# Designing a minibinder for a NIPSNAP family protein

The target is a NIPSNAP family protein from Microbacteriaceae.

Target sequence: MITIHLRYQIDPEQLDTFTEYGRRWIRLVNRLGGDHHGYFLPAEGDNDEAFALFSFPSLAAYEQYRRAAETDQECIDAYELVRGTGCIVRFERRFQTPLFGDAAVMGEPA

Starting binder, the first baseline: GERRDLSFDEMKAVIRRMAREYPDAVGPTGSVYITEAELEELMRREFGLSDRNVDRVAAMPIMP

Co-folded model of the target and the binder:
Amino acid sequence: MITIHLRYQIDPEQLDTFTEYGRRWIRLVNRLGGDHHGYFLPAEGDNDEAFALFSFPSLAAYEQYRRAAETDQECIDAYELVRGTGCIVRFERRFQTPLFGDAAVMGEPA
Amino acid sequence: GERRDLSFDEMKAVIRRMAREYPDAVGPTGSVYITEAELEELMRREFGLSDRNVDRVAAMPIMP
Repeated sequence: MITIHLRYQIDPEQLDTFTEYGRRWIRLVNRLGGDHHGYFLPAEGDNDEAFALFSFPSLAAYEQYRRAAETDQECIDAYELVRGTGCIVRFERRFQTPLFGDAAVMGEPA
Repeated sequence: GERRDLSFDEMKAVIRRMAREYPDAVGPTGSVYITEAELEELMRREFGLSDRNVDRVAAMPIMP
């Protein structure tokens, strides 16, 4: 199991666009074989920082998802929502091994 | 620039080369430290990509 951790810097004036982007990608990742744990939007503190976490069974499964997404029209449409807008200023991607709670409670953060 | 669509593996190789040659712009895990406009300009200027392939390659690191 591998968890993808995205840290976004966003334009706070475009938070509603970013929220729709996140809503679409939760569904798209799940449709394409992932397990999305959610987008986490600014609440208190910095108003330009957001996170997303999702998992795949392996890096190979993640790679297969990336190949599928590149030509998937809904994934292309989601990218087009933010393309050229400056909504996403920069981002970081990390691959991490998840550590879930005892008794294998699925979907809970480690 | 080239007139054909790059394959997925060719686009991935562009991103990997960018991470190697421009580590302040692109990280080894697909992080992007510059704006989308700057990324696209880097692709056009340094990698000679057509406008068609610039859009496709720029989407790769941004997509989850």

All structures and binding effects described here are computed predictions, and none has been measured.

## Position 34 and the nearby helices

Binder residue I34 sits in a loop and only grazes the target's V89. What verdict would you give I34K for binding?

Prediction: unfavourable; binding goes down, and the baseline stays. Lysine grazes V89 just as isoleucine does, so the contacts leave the drop unexplained.

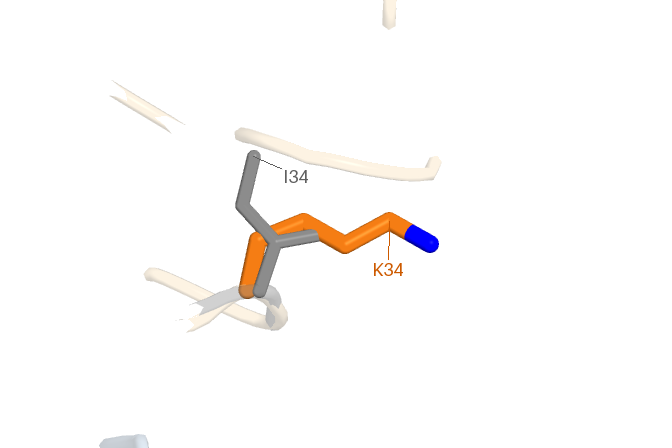
I34K, with no target residue near enough to draw; close-ups show the old side chain in gray, the new in orange and target residues in blue. These views use one predicted model apiece and draw its polar contacts as dashes; the discussion ignores those that don't recur across predictions.

The binder's M43, in helix 2, has no lasting hold on the target, while M60, in helix 3, hydrogen-bonds through its backbone to target R66. Is M43L/M60L a stronger binder than the baseline?

Prediction: yes, stronger, and it becomes the baseline. L43 still makes no lasting contact, while L60 keeps the bond and rests against target E70. The backbones of binder M63 and P64 also bond to R66, although M63 leaves target Y79. A better-seated binder tail may explain the gain, but neither mutation is tested alone.

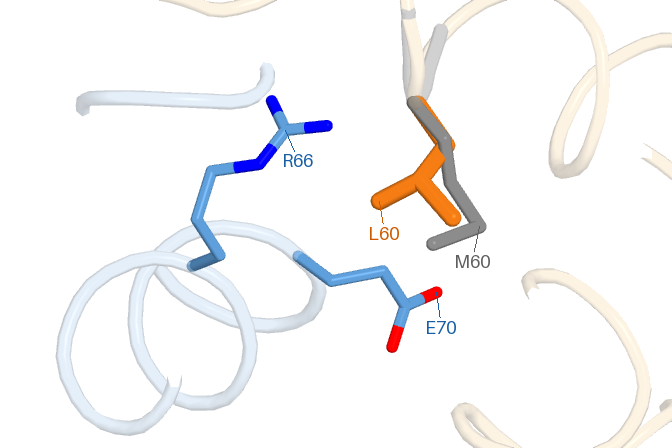
M60L with target R66 and E70.

E40, in binder helix 2, just brushes target Y79. Would E40A bind less well than the baseline?

Prediction: no, about as well, and the baseline stays. Alanine has no persistent target contact, and the glutamate apparently contributes little in this setting.

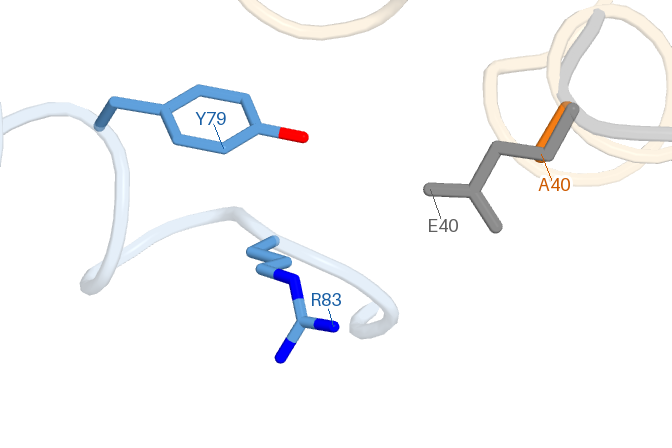
E40A with target Y79 and R83.

Binder I34 still grazes target V89, now in a design carrying M43L/M60L. How would you judge I34K here?

Prediction: favourable; binding goes up, and the mutant becomes the baseline. K34 itself gains nothing, but binder E40 forms a salt bridge with target R83 and binder M63 meets target A69, while binder I62 and P64 lose some contacts. Given the earlier drop, any benefit seems indirect and dependent on the rest of the design.

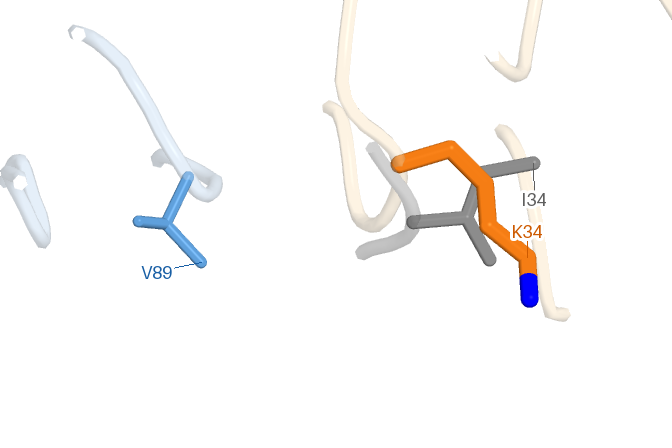
I34K with target V89.

## Helices 1 and 2 and the binder's loops

M11, in binder helix 1, lies against target E70. Does M11Q make a stronger binder?

Prediction: no, much weaker, so the baseline stays. Glutamine hydrogen-bonds to E70, but an amide gives up favourable bonds with water to enter an interface. The new bond probably fails to replace methionine's nonpolar fit.

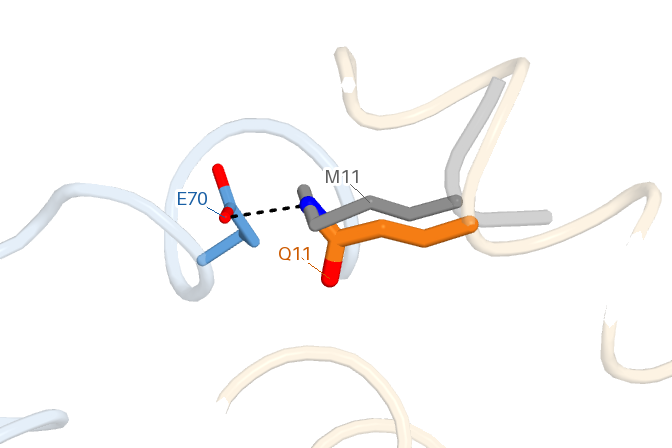
M11Q with target E70.

Binder E40 now has a salt bridge to target R83. Would E40A weaken binding this time?

Prediction: yes, it binds less well, and the baseline stays. Alanine cannot pair with R83. The same mutation is neutral when the bridge is absent, which suggests that the glutamate matters when it reaches the arginine.

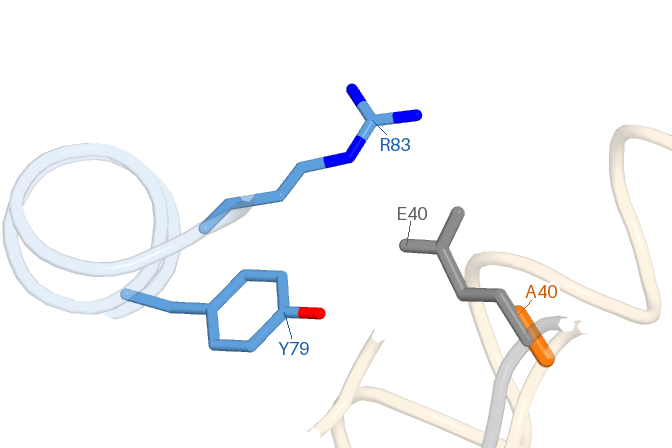
E40A with target Y79 and R83.

The binder's loop residue V32 pairs backbone to backbone with F91 in a target strand and also nestles against it. What is your verdict on V32T?

Prediction: strongly unfavourable; binding falls far, and the baseline stays. Threonine keeps the pairing and adds a hydrogen bond to the F91 backbone, but the packing goes, as does the bridge from binder E40 to target R83. Since threonine has nearly valine's shape, the likely problem is a hydroxyl where F91 suits a methyl group.

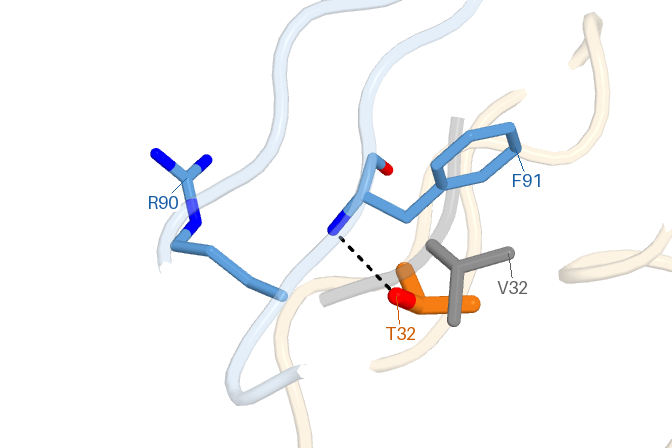
V32T with target R90 and F91.

Binder L6, in the loop before helix 1, makes no lasting target contact. Is L6M stronger than the baseline?

Prediction: no, equivalent, and it is not kept. Methionine is just as uninvolved. Binder D55 loses its salt bridge to target R83, with no evident cost.

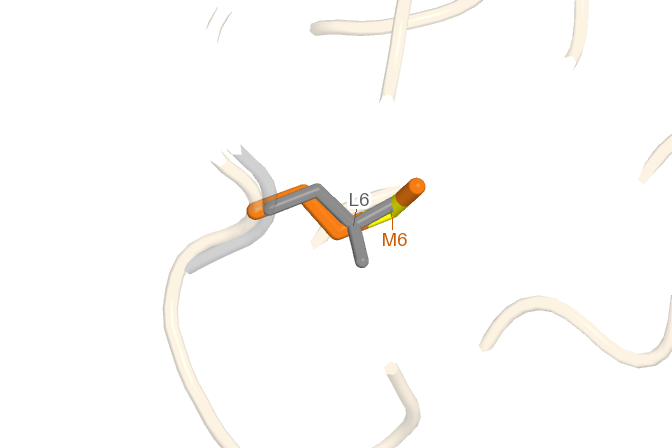
L6M, with no target residue near enough to draw.

Binder M11 lies against target E70, and binder A58, in helix 3, skims target Y79. Would M11Q/A58I bind less well?

Prediction: yes, far less well, so the baseline stays. Q11 both touches and hydrogen-bonds to E70, while I58 still only skims Y79. M11Q alone produces a large drop and is the likely cause, so this mutant says little about A58I.

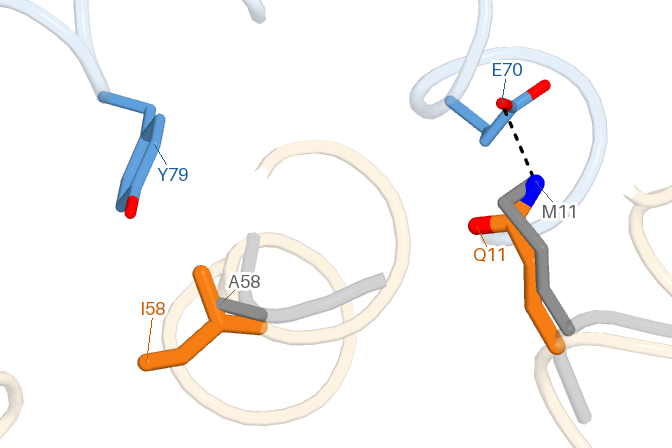
M11Q/A58I with target E70 and Y79.

## Helix 3

The binder's I62 leans on target Y79. How would you rate I62L?

Prediction: unfavourable; binding goes down, and the baseline stays. Leucine keeps Y79, reaches target I88 and F91, and bonds through its backbone to target Y21. Next door, binder M63 loses its backbone bond to target R93. The contacts give no clear reason for the drop.

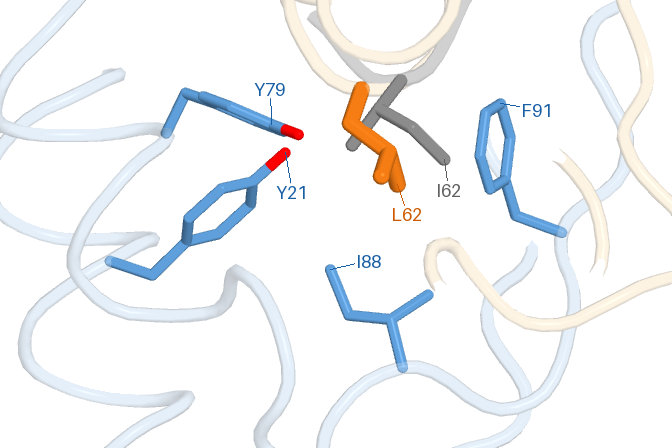
I62L with target Y21, Y79, I88 and F91.

Binder L60 hydrogen-bonds through its backbone to target R66. Is L60E the stronger binder?

Prediction: no, far weaker, and it is dropped. Glutamate keeps that bond and adds a salt bridge to R66, while binder M63 loses its own bond to the arginine. The cost of stripping water from a charge, with the target's acidic E70 nearby, may outweigh the new pairing.

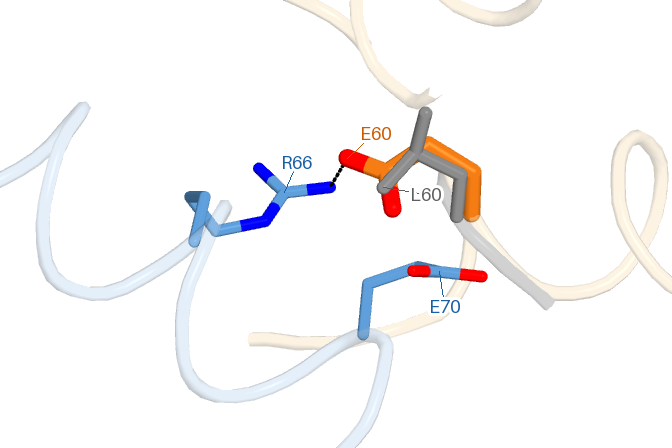
L60E with target R66 and E70.

The binder's small A59 sits against target Y79. Would A59F bind less well?

Prediction: no, about as well, and the baseline stays. The ring spreads across target A69, E70, C75 and Y79, while binder M63 shifts from C75 toward target Y65 and R66. Phenylalanine may simply take over surface that the methionine already covers.

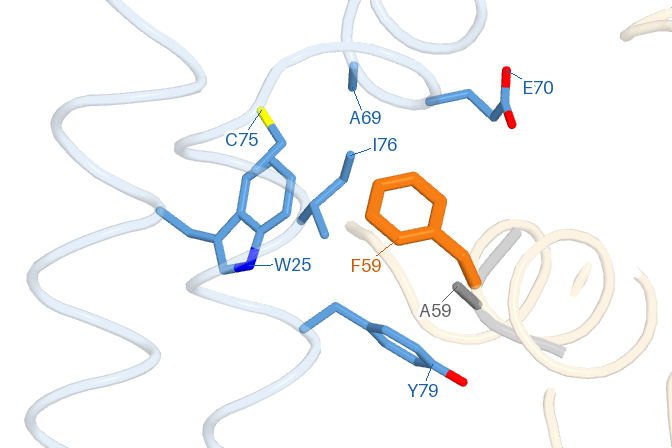
A59F with target W25, A69, E70, C75, I76 and Y79.

Binder I62 still leans on target Y79. What verdict would you give I62F?

Prediction: neutral; binding is flat, and the baseline stays. Phenylalanine reaches the same target residues as leucine, namely Y21, Y79, I88 and F91, and binder M63 again loses its bond to target R93. That loss therefore cannot by itself explain leucine's poorer result.

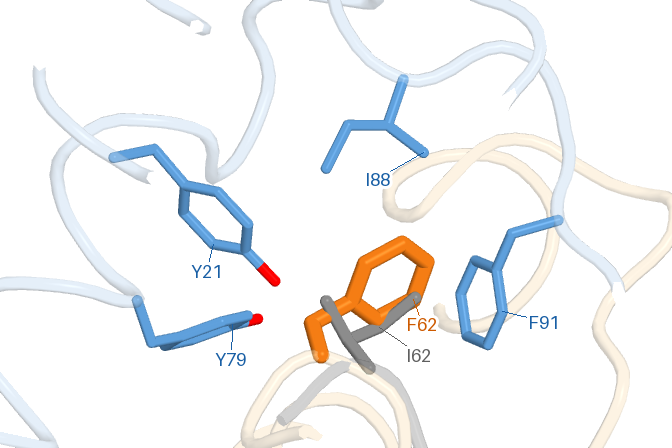
I62F with target Y21, Y79, I88 and F91.

## Outer loops and the binder's tail

Neither D5 nor S50, both in binder loops, stays in contact with the target. Does D5P/S50T bind more strongly?

Prediction: no, more weakly, so the baseline stays. Neither new residue engages the target, and the contacts do not explain the loss. Proline and threonine both restrict the backbone and might disturb the binder's fold, but their effects cannot be separated here.

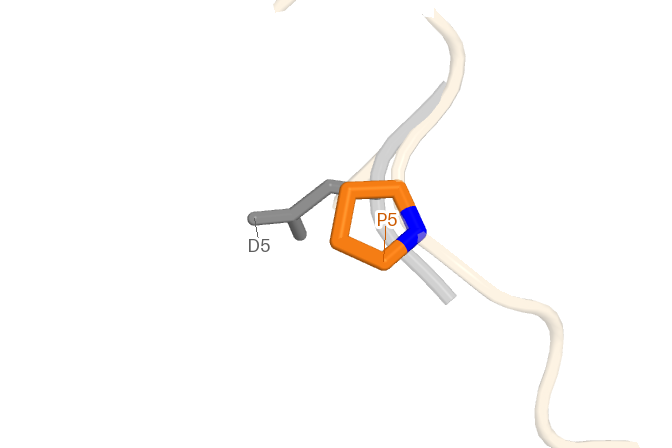
D5P, with no target residue near enough to draw.

P64, the binder's C-terminal residue, tucks against target W25 and F54 and bonds through its backbone to target Y65. Would P64Y bind less well?

Prediction: yes, much less well, and it is dropped. Tyrosine touches target L6, W25, F54 and Y65, and its backbone bonds to target Y62 instead. Binder M63 loses hold of target R66 and A69, and the E40 bridge to target R83 breaks. The large ring probably crowds a pocket suited to compact proline.

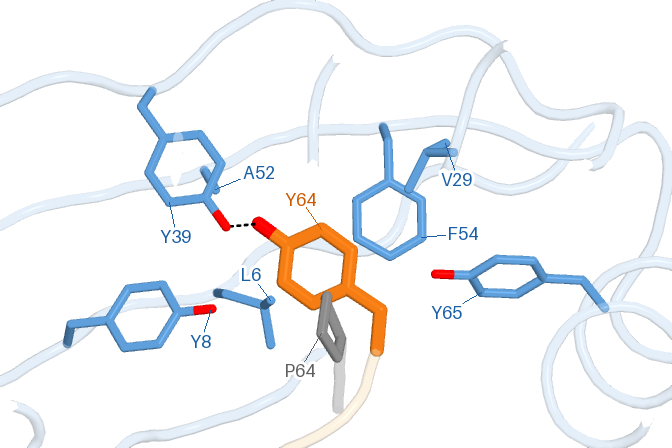
P64Y with target L6, Y8, V29, Y39, A52, F54 and Y65.

Binder P61, in helix 3, hydrogen-bonds through its backbone to target R93. What is your verdict on P61L?

Prediction: favourable; binding goes up, and this becomes the baseline. Leucine keeps the bond, and neighbouring binder L60 now presses against target R66. Removing proline's backbone constraint may let this stretch settle more snugly.

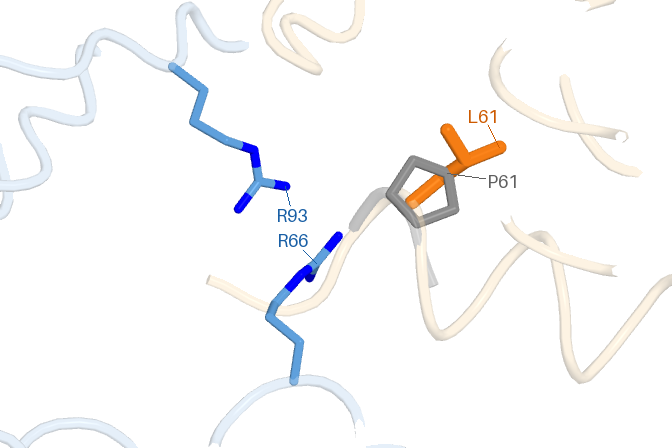
P61L with target R66 and R93.

## Beside the target's strand and Y79

The binder's loop residue Y33 lightly brushes target V89 and R90. Is Y33R stronger than the baseline?

Prediction: no, equivalent, and it is not kept. The new arginine lies near the like charge of R90 without evident penalty, perhaps because water screens the repulsion.

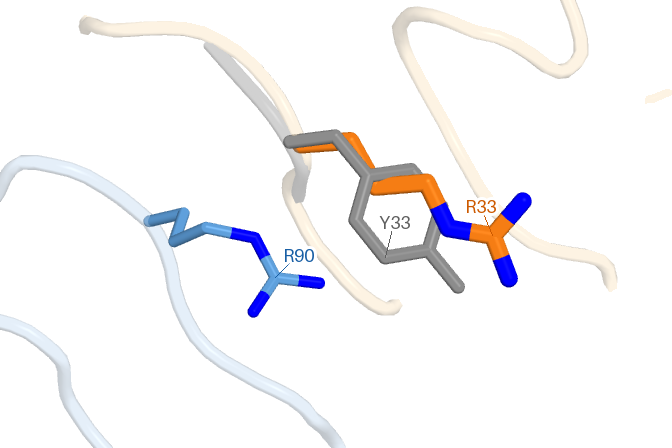
Y33R with target R90.

Binder K34 grazes target V89. Would the reversal K34I bind less well?

Prediction: no, about as well, and K34 stays. Isoleucine grazes V89 too. Binder E40 loses its bridge to target R83, but new hydrogen bonds from binder Y33 to target R90 and binder E36 to target Y79 may compensate. Lysine has no consistent advantage here.

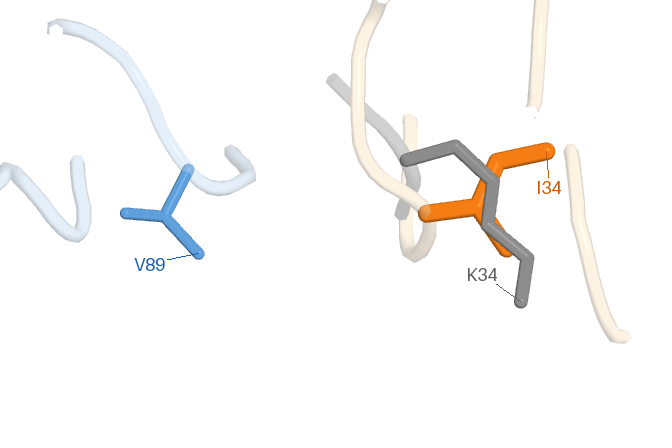
K34I with target V89.

Binder I62 rests on target Y79, with its backbone bonded to target Y21. How would you judge I62V?

Prediction: neutral; binding is flat, and the baseline stays. Valine preserves both interactions, so isoleucine's extra carbon seems dispensable.

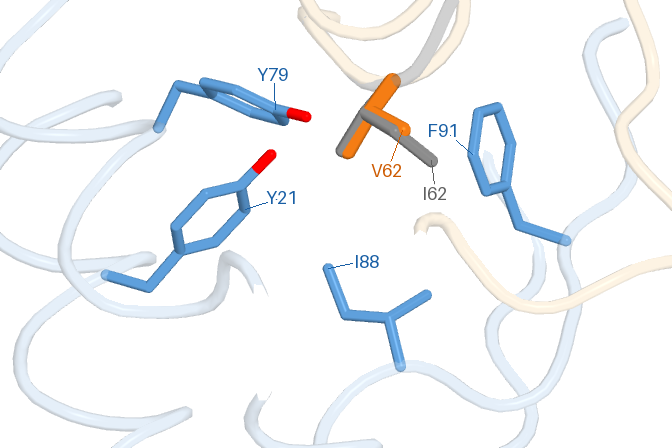
I62V with target Y21, Y79, I88 and F91.

## What the target wants

The best design carries I34K/M43L/M60L/P61L. It is predicted to bind far better than the start, and its modelled interface is a confident one.

Final sequence: GERRDLSFDEMKAVIRRMAREYPDAVGPTGSVYKTEAELEELLRREFGLSDRNVDRVAALLIMP

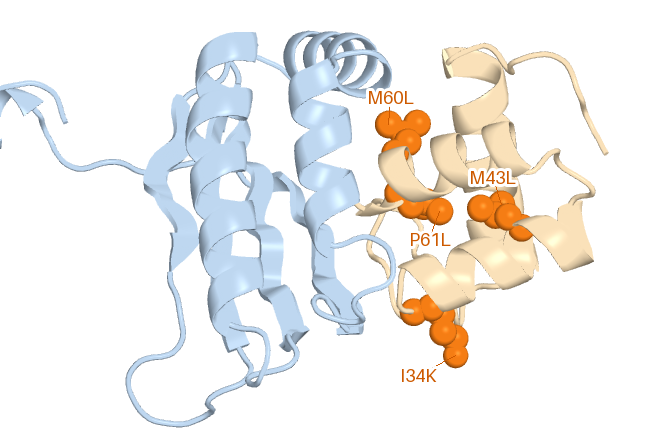
The whole final complex, with the target pale blue, the binder pale orange and side chains that differ from the start as orange spheres.

The predictions favour a nonpolar binder tail, with leucines at 60 and 61, M63 against target W25, A69, C75 and I76, and compact P64 against target W25 and F54. The tail's backbone bonds to target Y21, Y65, R66 and R93. Isoleucine, valine and phenylalanine serve about equally at 62, while leucine does worse.

They also favour nonpolar M11 against target E70 and V32 against target F91, with binder residues 29 to 31 bonding to target R93. Binder E40 appears useful when it reaches target R83. Binder F8 against the target's E63, R66 and R67 persists but is untested, as are the salt bridges from binder D9, K12, D55 and R56 to target R67, E63, R83 and E70, respectively.

The predictions argue most strongly against glutamine at 11, threonine at 32, glutamate at 60 and tyrosine at 64. Each adds a hydrogen bond, a salt bridge or more contact, yet each is computed to bind much worse.